Sequential Mutations in a Minibinder Against a PTS Sugar Transporter Subunit IIA

The target was the PTS sugar transporter subunit IIA from Hungatella, and the binder was a minibinder of 89 residues.

Target sequence: MVGIVITGHNGIAGGMQEALRLLAGEYPWLCAVDFMVGEGEEELKQKLMKAKEEMRECSQFLILCDIMGGSPFKNAFTLFYRDPAVKLFYGVNLPMAVELVFRAMENQEKWDLEAVSEEVLDLLKKQQGSVVWPKRE

Starting design: SEEEEEEEPLIVYDLFVKIASDPGLLDVLAEAIKNGEELDVEELGEKAEDKEKVGEIIEEYEENAEVFTEYVQENKEKFLELASAFASN

Predicted starting complex, target first:
Amino acid sequence: MVGIVITGHNGIAGGMQEALRLLAGEYPWLCAVDFMVGEGEEELKQKLMKAKEEMRECSQFLILCDIMGGSPFKNAFTLFYRDPAVKLFYGVNLPMAVELVFRAMENQEKWDLEAVSEEVLDLLKKQQGSVVWPKRE
Amino acid sequence: SEEEEEEEPLIVYDLFVKIASDPGLLDVLAEAIKNGEELDVEELGEKAEDKEKVGEIIEEYEENAEVFTEYVQENKEKFLELASAFASN
Repeated sequence: MVGIVITGHNGIAGGMQEALRLLAGEYPWLCAVDFMVGEGEEELKQKLMKAKEEMRECSQFLILCDIMGGSPFKNAFTLFYRDPAVKLFYGVNLPMAVELVFRAMENQEKWDLEAVSEEVLDLLKKQQGSVVWPKRE
Repeated sequence: SEEEEEEEPLIVYDLFVKIASDPGLLDVLAEAIKNGEELDVEELGEKAEDKEKVGEIIEEYEENAEVFTEYVQENKEKFLELASAFASN
């Protein structure tokens, strides 16, 4: 089973988890780790490690970071770069999180993490954009 | 033959993580990557913020200098992005 950890600055991960509760549901293999104002990196590392350990039924993990280069990204990289069962994403948004949650719901088996992440990122290219309003003439 | 891919990348990443933990060392690494050069061990010693730990990092680098330099330069864009990410506050 694949577990999903969303992590980011302040309440962004928790807020995304709340949106996912509405859109996809609530699961023991899905959690949020917030990096709050006033927290140190050691506390963040401990929260990330604990989140992964508490997902006892999961053998693979997706870590979804808000931005590349922020403390959540840097600490997840430092903690997990040796672990081939962990895939690290950055630039998480709600479409990405929803897609990955539905894939984890539908496939409880072992993933090819590289292949699945490539598919998801390609799909997401169509989920960002702007609407062109009609011209009045 | 056996697959050795994970061992080579891991030693490179072990060194990268140690270097990236010291802002002075990370600056030296970033410049070396940009210039297509090996790390200058005298410059590492000069720029290190943690003078007590830099000796161990230099020794580990010197033991693995060819593997580290070759892999980093073959993946130059990736390591420039990583160095920039770790330089961010």

The structures and the changes in binding described here are what a computational model predicts, not what was observed.

The first round combined three mutations, Asp14Tyr, Ala85Gln and Phe86Trp, on the starting design, which served as the first reference. Predicted affinity was much lower, and the reference stayed as it was. In the first helix of the binder, Asp14 had formed a salt bridge with target Arg82 and a hydrogen bond to target Tyr81. In the last helix, Ala85 had rested against Met68 and Phe86 against Lys74 and Phe77. The model could not place the triple variant with confidence, so its new contacts are unknown. Tyrosine has no negative charge to offer Arg82, which may have contributed, but the three effects cannot be separated.

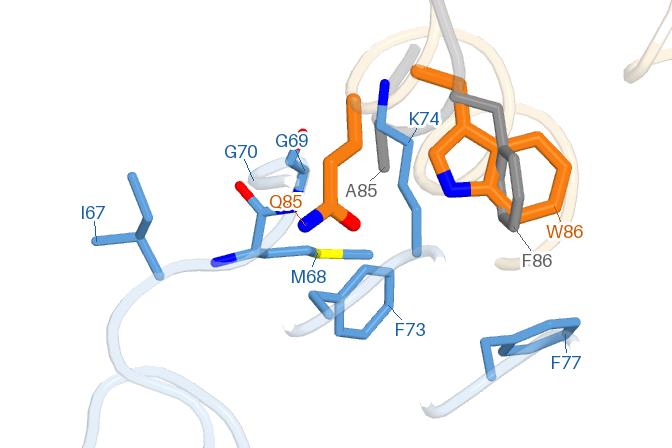
Close-up of Phe86Trp and Ala85Gln laid onto the earlier design's pose, with the old side chains gray, the new ones orange and target residues Ile67, Met68, Gly69, Gly70, Phe73, Lys74 and Phe77 blue. Throughout, dashed lines are the polar contacts of just the one model drawn; a bond that most other predictions lack is treated as absent in the text.

The second round tested Tyr13Phe alone, in the first helix. Predicted affinity was essentially unchanged, and the reference was kept. Tyr13 had lain against target Phe77 and Tyr81, and Phe13 did the same. The mutation removed only a hydroxyl group, for which no hydrogen bond to the target had been predicted, so the aromatic ring probably supplied most of what this position contributed.

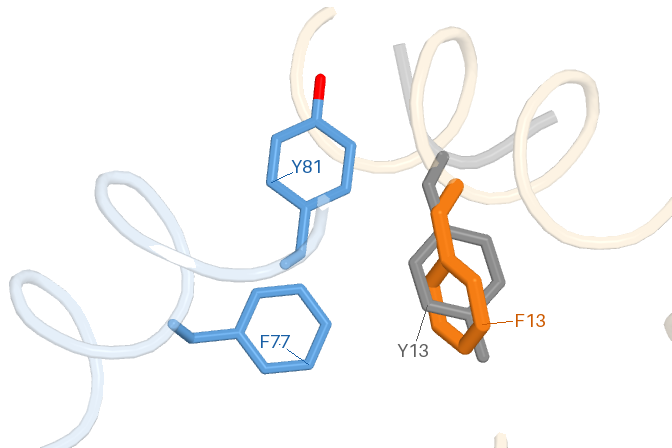
Close-up of Tyr13Phe with target residues Phe77 and Tyr81.

In the third round the single mutation was Phe86His, in the last helix. It left predicted affinity much lower, and the reference did not change. Phe86 had covered target Phe77 and the side chain of Lys74, whereas the histidine variant had no pose the model could trust. Histidine is also aromatic, but it is smaller and more polar than phenylalanine, which probably suited it less to a neighbor as greasy as Phe77.

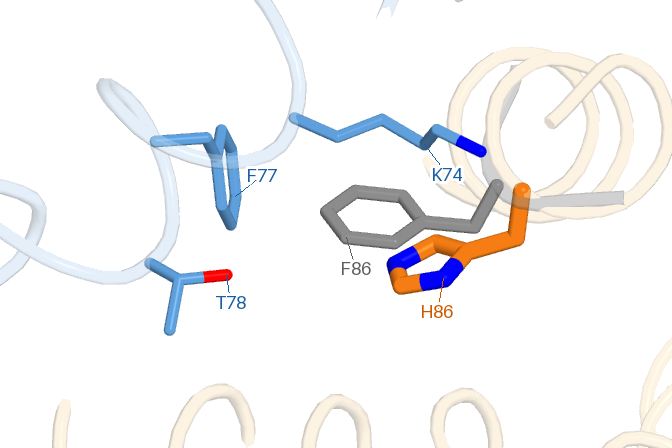
Close-up of Phe86His laid onto the earlier design's pose, with target residues Lys74, Phe77 and Thr78.

The fourth round made Ala85Trp, one position earlier in the same helix. Here too predicted affinity was much lower, and the mutation was dropped. The small Ala85 had touched target Met68. With tryptophan in its place, no reliable placement was found. An indole is far bulkier than a methyl group, and the likeliest reading is that there was little room for it at this point.

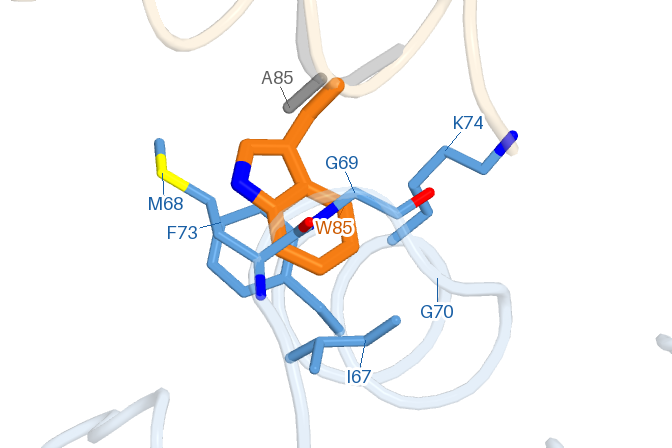
Close-up of Ala85Trp laid onto the earlier design's pose, with target residues Ile67, Met68, Gly69, Gly70, Phe73 and Lys74.

The fifth round placed an equally large side chain in the loop at the end of the binder, with Ser88Trp. Predicted affinity barely moved, so the reference stood. The backbone of residue 88 had formed a hydrogen bond to target Lys74, and it still did so in the variant. The new indole also reached target Ile67, Gly69 and Gly70, yet these added contacts brought no predicted gain. The contacts do not show why.

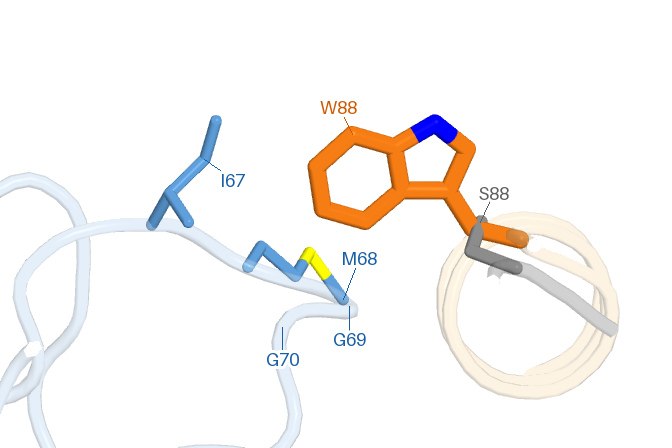
Close-up of Ser88Trp with target residues Ile67, Met68, Gly69 and Gly70.

The sixth round made Val12Ala, in the first helix. Predicted affinity was higher, and the mutation was carried forward in a new reference. Residue 12 had no steady contact with the target either before or after. The one change recorded at the interface was at its neighbor Asp14, which now also lay against target Tyr81 while keeping its polar contacts. A smaller side chain at position 12 may have let the helix settle slightly differently, but the contacts alone do not establish this.

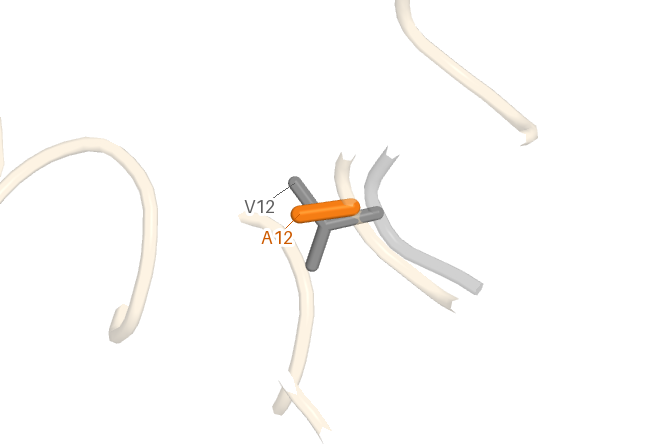
Close-up of Val12Ala, with no target residue close enough to be drawn.

From this point every mutation was added to a binder containing Ala12. The seventh round joined Leu82Gln, Ala85Gly and Phe86Trp, all in the last helix. Predicted affinity fell a long way, and the reference was retained. Leu82 had sat against target Phe77, Ala85 against Met68, and Phe86 against Lys74 and Phe77. No dependable pose emerged for the variant. Glutamine is polar where leucine is greasy, a plausible handicap beside Phe77, although the round does not show how much each mutation mattered.

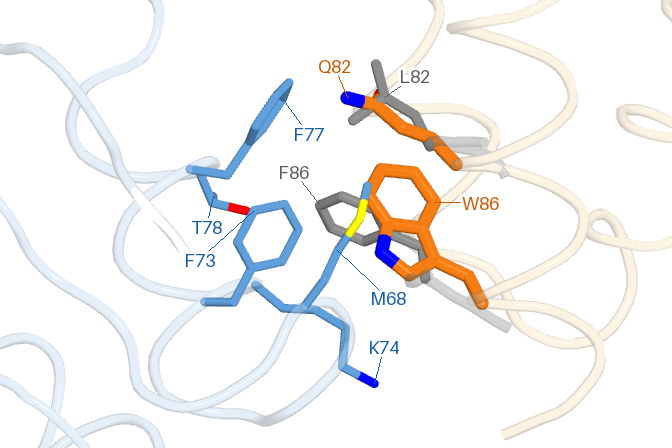
Close-up of Phe86Trp and Leu82Gln laid onto the earlier design's pose, with target residues Met68, Phe73, Lys74, Phe77 and Thr78.

The eighth round brought together Glu81Tyr, Phe86Asp and Ser88Gln. The result was a much lower predicted affinity, and none of the three was kept. In the reference, Glu81 touched target Met68, Phe86 covered Lys74 and Phe77, and Ser88 met Gly69 while its backbone held a hydrogen bond to Lys74. The model gave no trustworthy arrangement for the variant. Aspartate might have attracted the positive Lys74, but it is small and charged, and so presumably a poor replacement for a ring against Phe77.

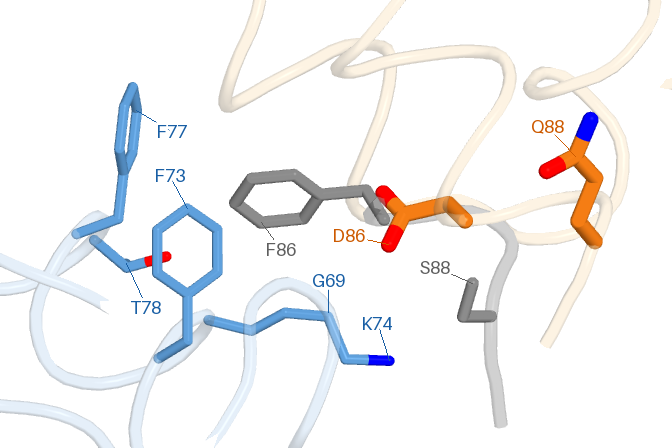
Close-up of Phe86Asp and Ser88Gln laid onto the earlier design's pose, with target residues Gly69, Phe73, Lys74, Phe77 and Thr78.

The ninth round combined Leu10Ile and Tyr13Pro in the first helix with Ala85Arg in the last. Predicted affinity was much lower once more, and the reference remained in place. Leu10 had lain along target Arg82, Tyr13 against Phe77 and Tyr81, and Ala85 against Met68. The variant's position on the target was too uncertain to read. Proline commonly disrupts a helix and has no aromatic ring, so it may well have done harm, but the other two mutations cannot be excluded.

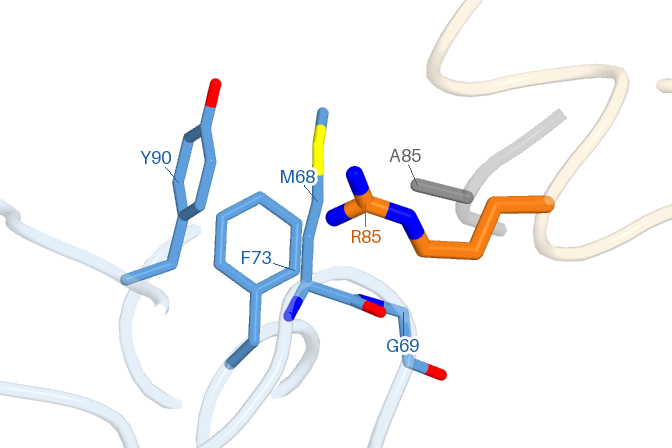
Close-up of Ala85Arg laid onto the earlier design's pose, with target residues Met68, Gly69, Phe73 and Tyr90.

The tenth round returned to the terminal loop with Ser88Ile. Predicted affinity was about level with that of the reference, which was therefore kept. Isoleucine preserved both features of Ser88, the contact with target Gly69 and the backbone hydrogen bond to Lys74. Because that bond comes from the backbone, it did not depend directly on the side chain, which may be why the swap mattered so little.

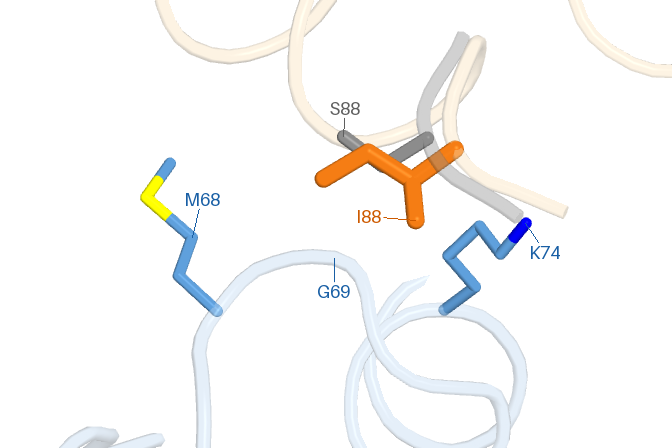
Close-up of Ser88Ile with target residues Met68, Gly69 and Lys74.

The eleventh round united Glu4Phe, Asp14Asn and Phe86Leu. Predicted affinity dropped sharply, and the reference was unaltered. Glu4 had made no steady contact with the target. Asp14 had held its salt bridge with Arg82 and its hydrogen bond to Tyr81, and Phe86 had covered Lys74 and Phe77. The new contacts could not be assigned confidently. Asparagine is close to aspartate in size but lacks its charge, so the loss of the salt bridge is one possible cause among the three mutations.

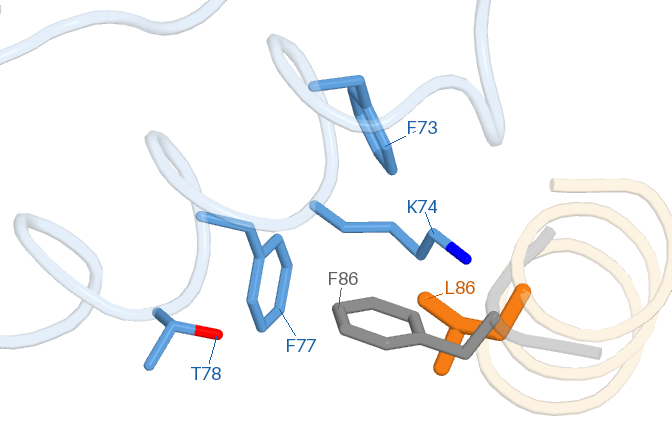
Close-up of Phe86Leu laid onto the earlier design's pose, with target residues Phe73, Lys74, Phe77 and Thr78.

The twelfth round consisted of Leu10Gln, Glu81Lys and Ala85Lys. Predicted affinity was again much lower, and all three were discarded. Leu10 had rested on target Arg82, while Glu81 and Ala85 had both touched Met68. Once more the model offered no pose to rely on. Two added lysines put long, charged chains near a mostly nonpolar methionine, which may have been unfavorable, but nothing here isolates their effect from that of Leu10Gln.

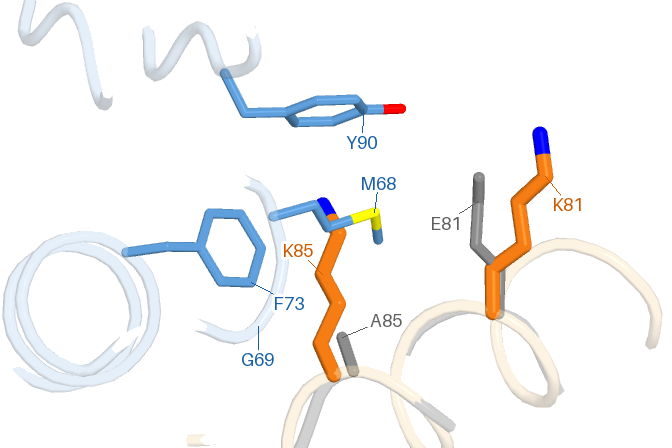
Close-up of Ala85Lys and Glu81Lys laid onto the earlier design's pose, with target residues Met68, Gly69, Phe73 and Tyr90.

The thirteenth round tested Ser88Asn alone. This time predicted affinity was lower, though not drastically, and serine stayed in the reference. Asn88 kept the contact with target Gly69 and the backbone hydrogen bond to Lys74, just as Ile88 had. The listed contacts were therefore identical, and they do not explain the loss.

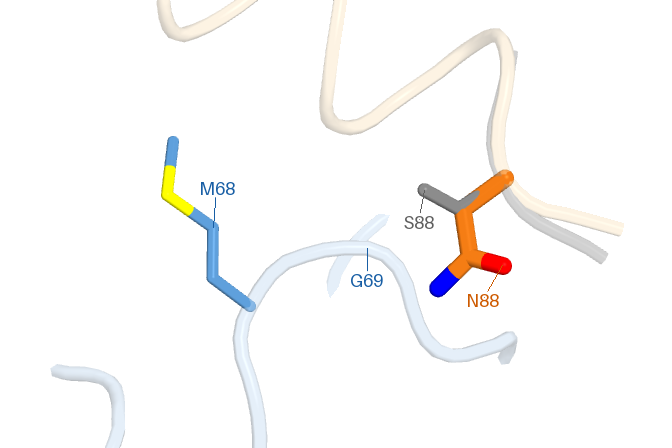
Close-up of Ser88Asn with target residues Met68 and Gly69.

The fourteenth round made Phe86Tyr, the addition of a single hydroxyl group. Predicted affinity was much lower, and Phe86 was kept. Here the model did give a readable interface. Tyr86 still covered target Lys74 and Phe77 and gained a hydrogen bond to Thr78, and Ala85 now reached Phe73. Against this, the backbone hydrogen bond from Ser88 to Lys74 was lost. That loss may have contributed, but the contacts do not account for so large a drop.

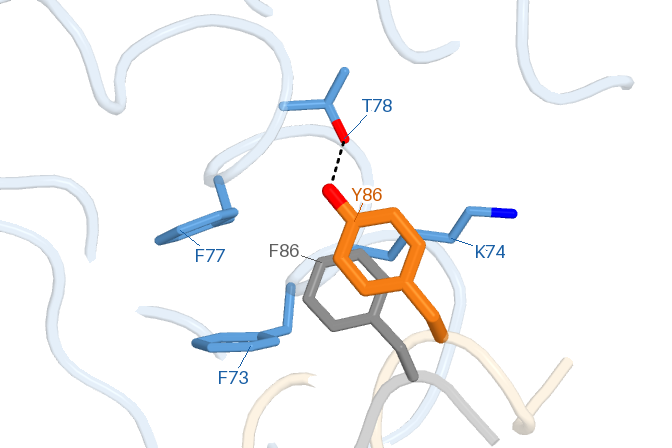
Close-up of Phe86Tyr with target residues Phe73, Lys74, Phe77 and Thr78.

The fifteenth round combined Gln73Lys, Phe79Met and Glu81Arg. Predicted affinity was lower, and the reference was left alone. Binder residues 73 and 79 had no steady contact with the target before or after. Arg81 kept the contact with target Met68 that Glu81 had made and added a hydrogen bond to Tyr90. Nothing at the interface was seen to be lost, so the contacts give no reason for the result, and the round does not show which mutation was responsible.

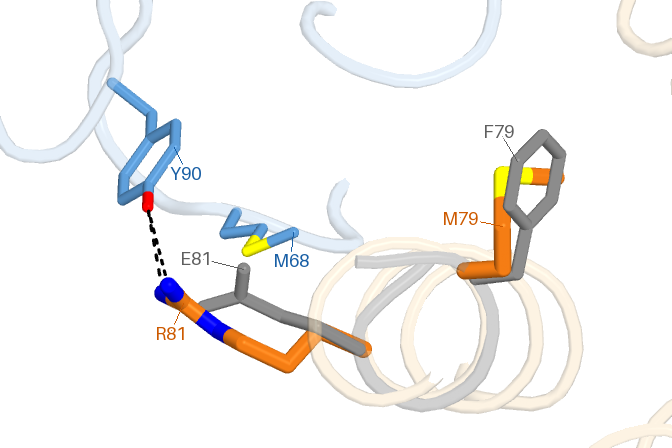
Close-up of Glu81Arg and Phe79Met with target residues Met68 and Tyr90.

The sixteenth round used Glu81Arg again, now with Ser21Asn and Asn89Gln. Predicted affinity was higher, and all three mutations entered the new reference alongside Val12Ala. Asn21, near the end of the first helix, formed a hydrogen bond to target Thr78 where Ser21 had made no steady contact. Arg81 stayed against Met68. At position 89, asparagine had only grazed Gly69, Gly70 and Lys74, whereas the backbone of Gln89 formed a hydrogen bond to His9. Ala85 gained Phe73, and Ser88 lost its backbone bond to Lys74. The new hydrogen bonds may have helped, but the gain belongs to the set.

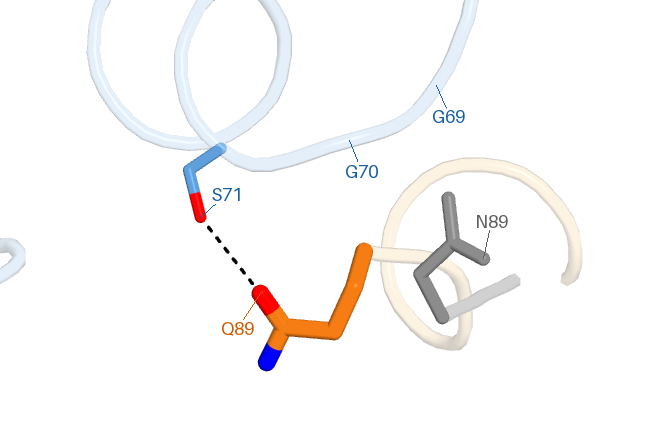
Close-up of Asn89Gln with target residues Gly69, Gly70 and Ser71.

The seventeenth round put Asp14Glu, Leu82Glu and Gln89Val on this new reference. Predicted affinity was far lower, and none was carried forward. Asp14 had held Arg82 and Tyr81, Leu82 had lain against Phe73 and Phe77, and the backbone of Gln89 had bonded to His9. The variant could not be positioned reliably. Glu14 kept the negative charge, so charge loss there cannot be the cause. A charged Glu82 facing two phenylalanines is a likelier problem, though an unproven one.

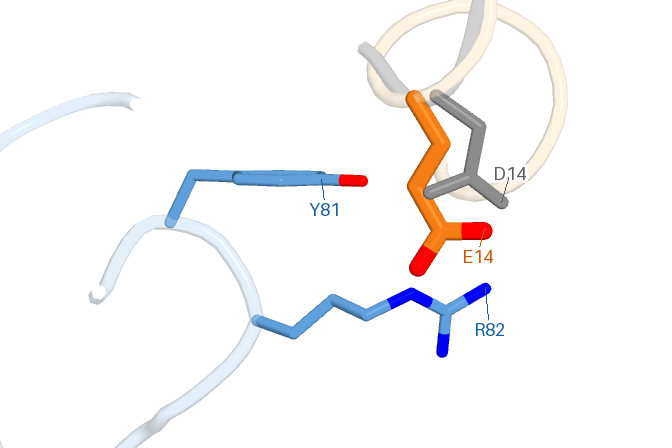
Close-up of Asp14Glu laid onto the earlier design's pose, with target residues Tyr81 and Arg82.

The eighteenth round comprised Glu59Ala, Lys78Glu and Ser88Ile. Predicted affinity was practically the same, and the reference held. Residues 59 and 78 did not steadily touch the target in either design. In the reference, the side chain of Ser88 had formed a hydrogen bond to the backbone of Gly70. Ile88 instead met Gly69, and its backbone bonded to Lys74, as did that of Phe86. Leu82 and Ala85 both lost Phe73. These gains and losses may roughly have offset one another.

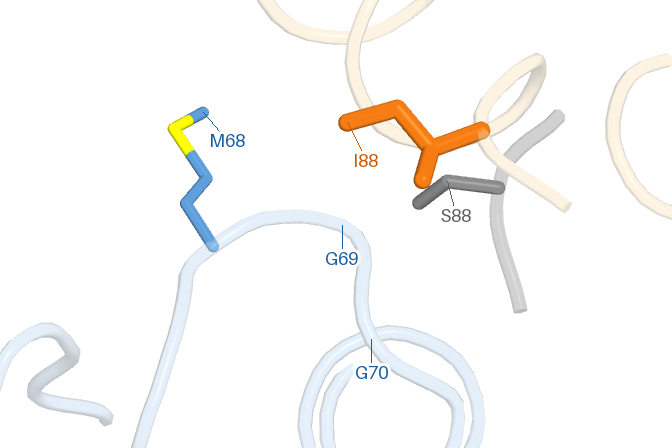
Close-up of Ser88Ile with target residues Met68, Gly69 and Gly70.

The nineteenth round tested Glu77Asp, in the last helix. Predicted affinity showed no real change, and the mutation was not adopted. Residue 77 had no steady contact with the target in either form. Aspartate is shorter by one carbon but carries the same charge, so a neutral result away from the interface is unsurprising.

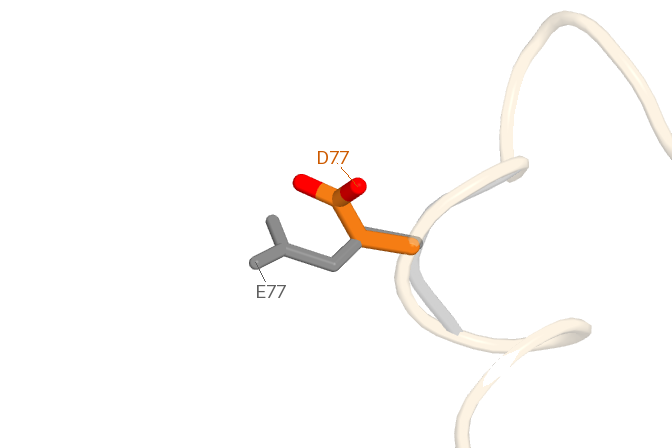
Close-up of Glu77Asp, with no target residue close enough to be drawn.

The best design overall was thus the reference from the sixteenth round, which carried Val12Ala, Ser21Asn, Glu81Arg and Asn89Gln. Its predicted affinity was higher than that of the starting design.

Final design: SEEEEEEEPLIAYDLFVKIANDPGLLDVLAEAIKNGEELDVEELGEKAEDKEKVGEIIEEYEENAEVFTEYVQENKEKFLRLASAFASQ

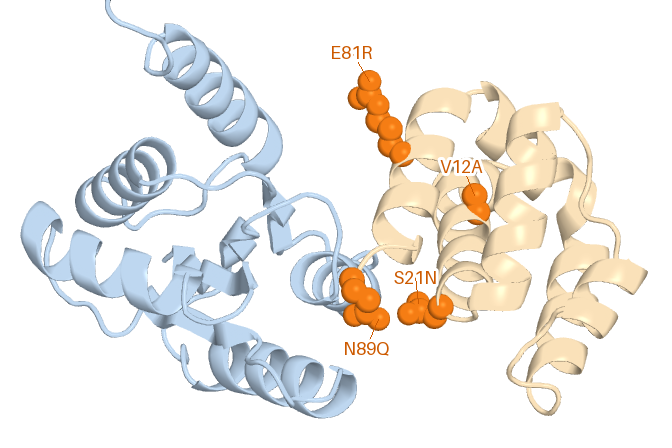
The whole final complex, with the target pale blue, the binder pale orange and the side chains that differ from the start shown as orange spheres.

Taken together, the predictions favor a binder that covers the target's greasy patch of Phe73, Phe77 and Tyr81 with two helices and meets the charge at its edge. Position 86 appears the most demanding. Phenylalanine was preferred there, since histidine and tyrosine each cost much predicted affinity alone, and tryptophan, aspartate and leucine appeared only in combinations that fared badly. Position 85 seems to need a small residue such as alanine. Tryptophan failed there by itself, while glutamine, glycine, arginine and lysine were tested only in company. Leucine is the safer choice at position 82, where glutamine and glutamate each featured in poor combinations.

In the first helix, the predictions support an aromatic residue at position 13, either tyrosine or phenylalanine, and aspartate at position 14 to pair with Arg82. The case for aspartate is less certain, because its replacements were never tested alone. The same holds for leucine at position 10. Alanine at position 12 was favored on its own, without touching the target.

The edges look more forgiving. Position 88 accepted tryptophan or isoleucine without gain, but asparagine lowered predicted affinity. Arginine at position 81 appeared in one weaker and one stronger combination, so its own value remains open, as do those of asparagine at position 21 and glutamine at position 89. What the predictions most clearly advise against is altering Phe86 or placing bulk at position 85. Polar or charged groups facing the phenylalanines also look risky, though with less certainty.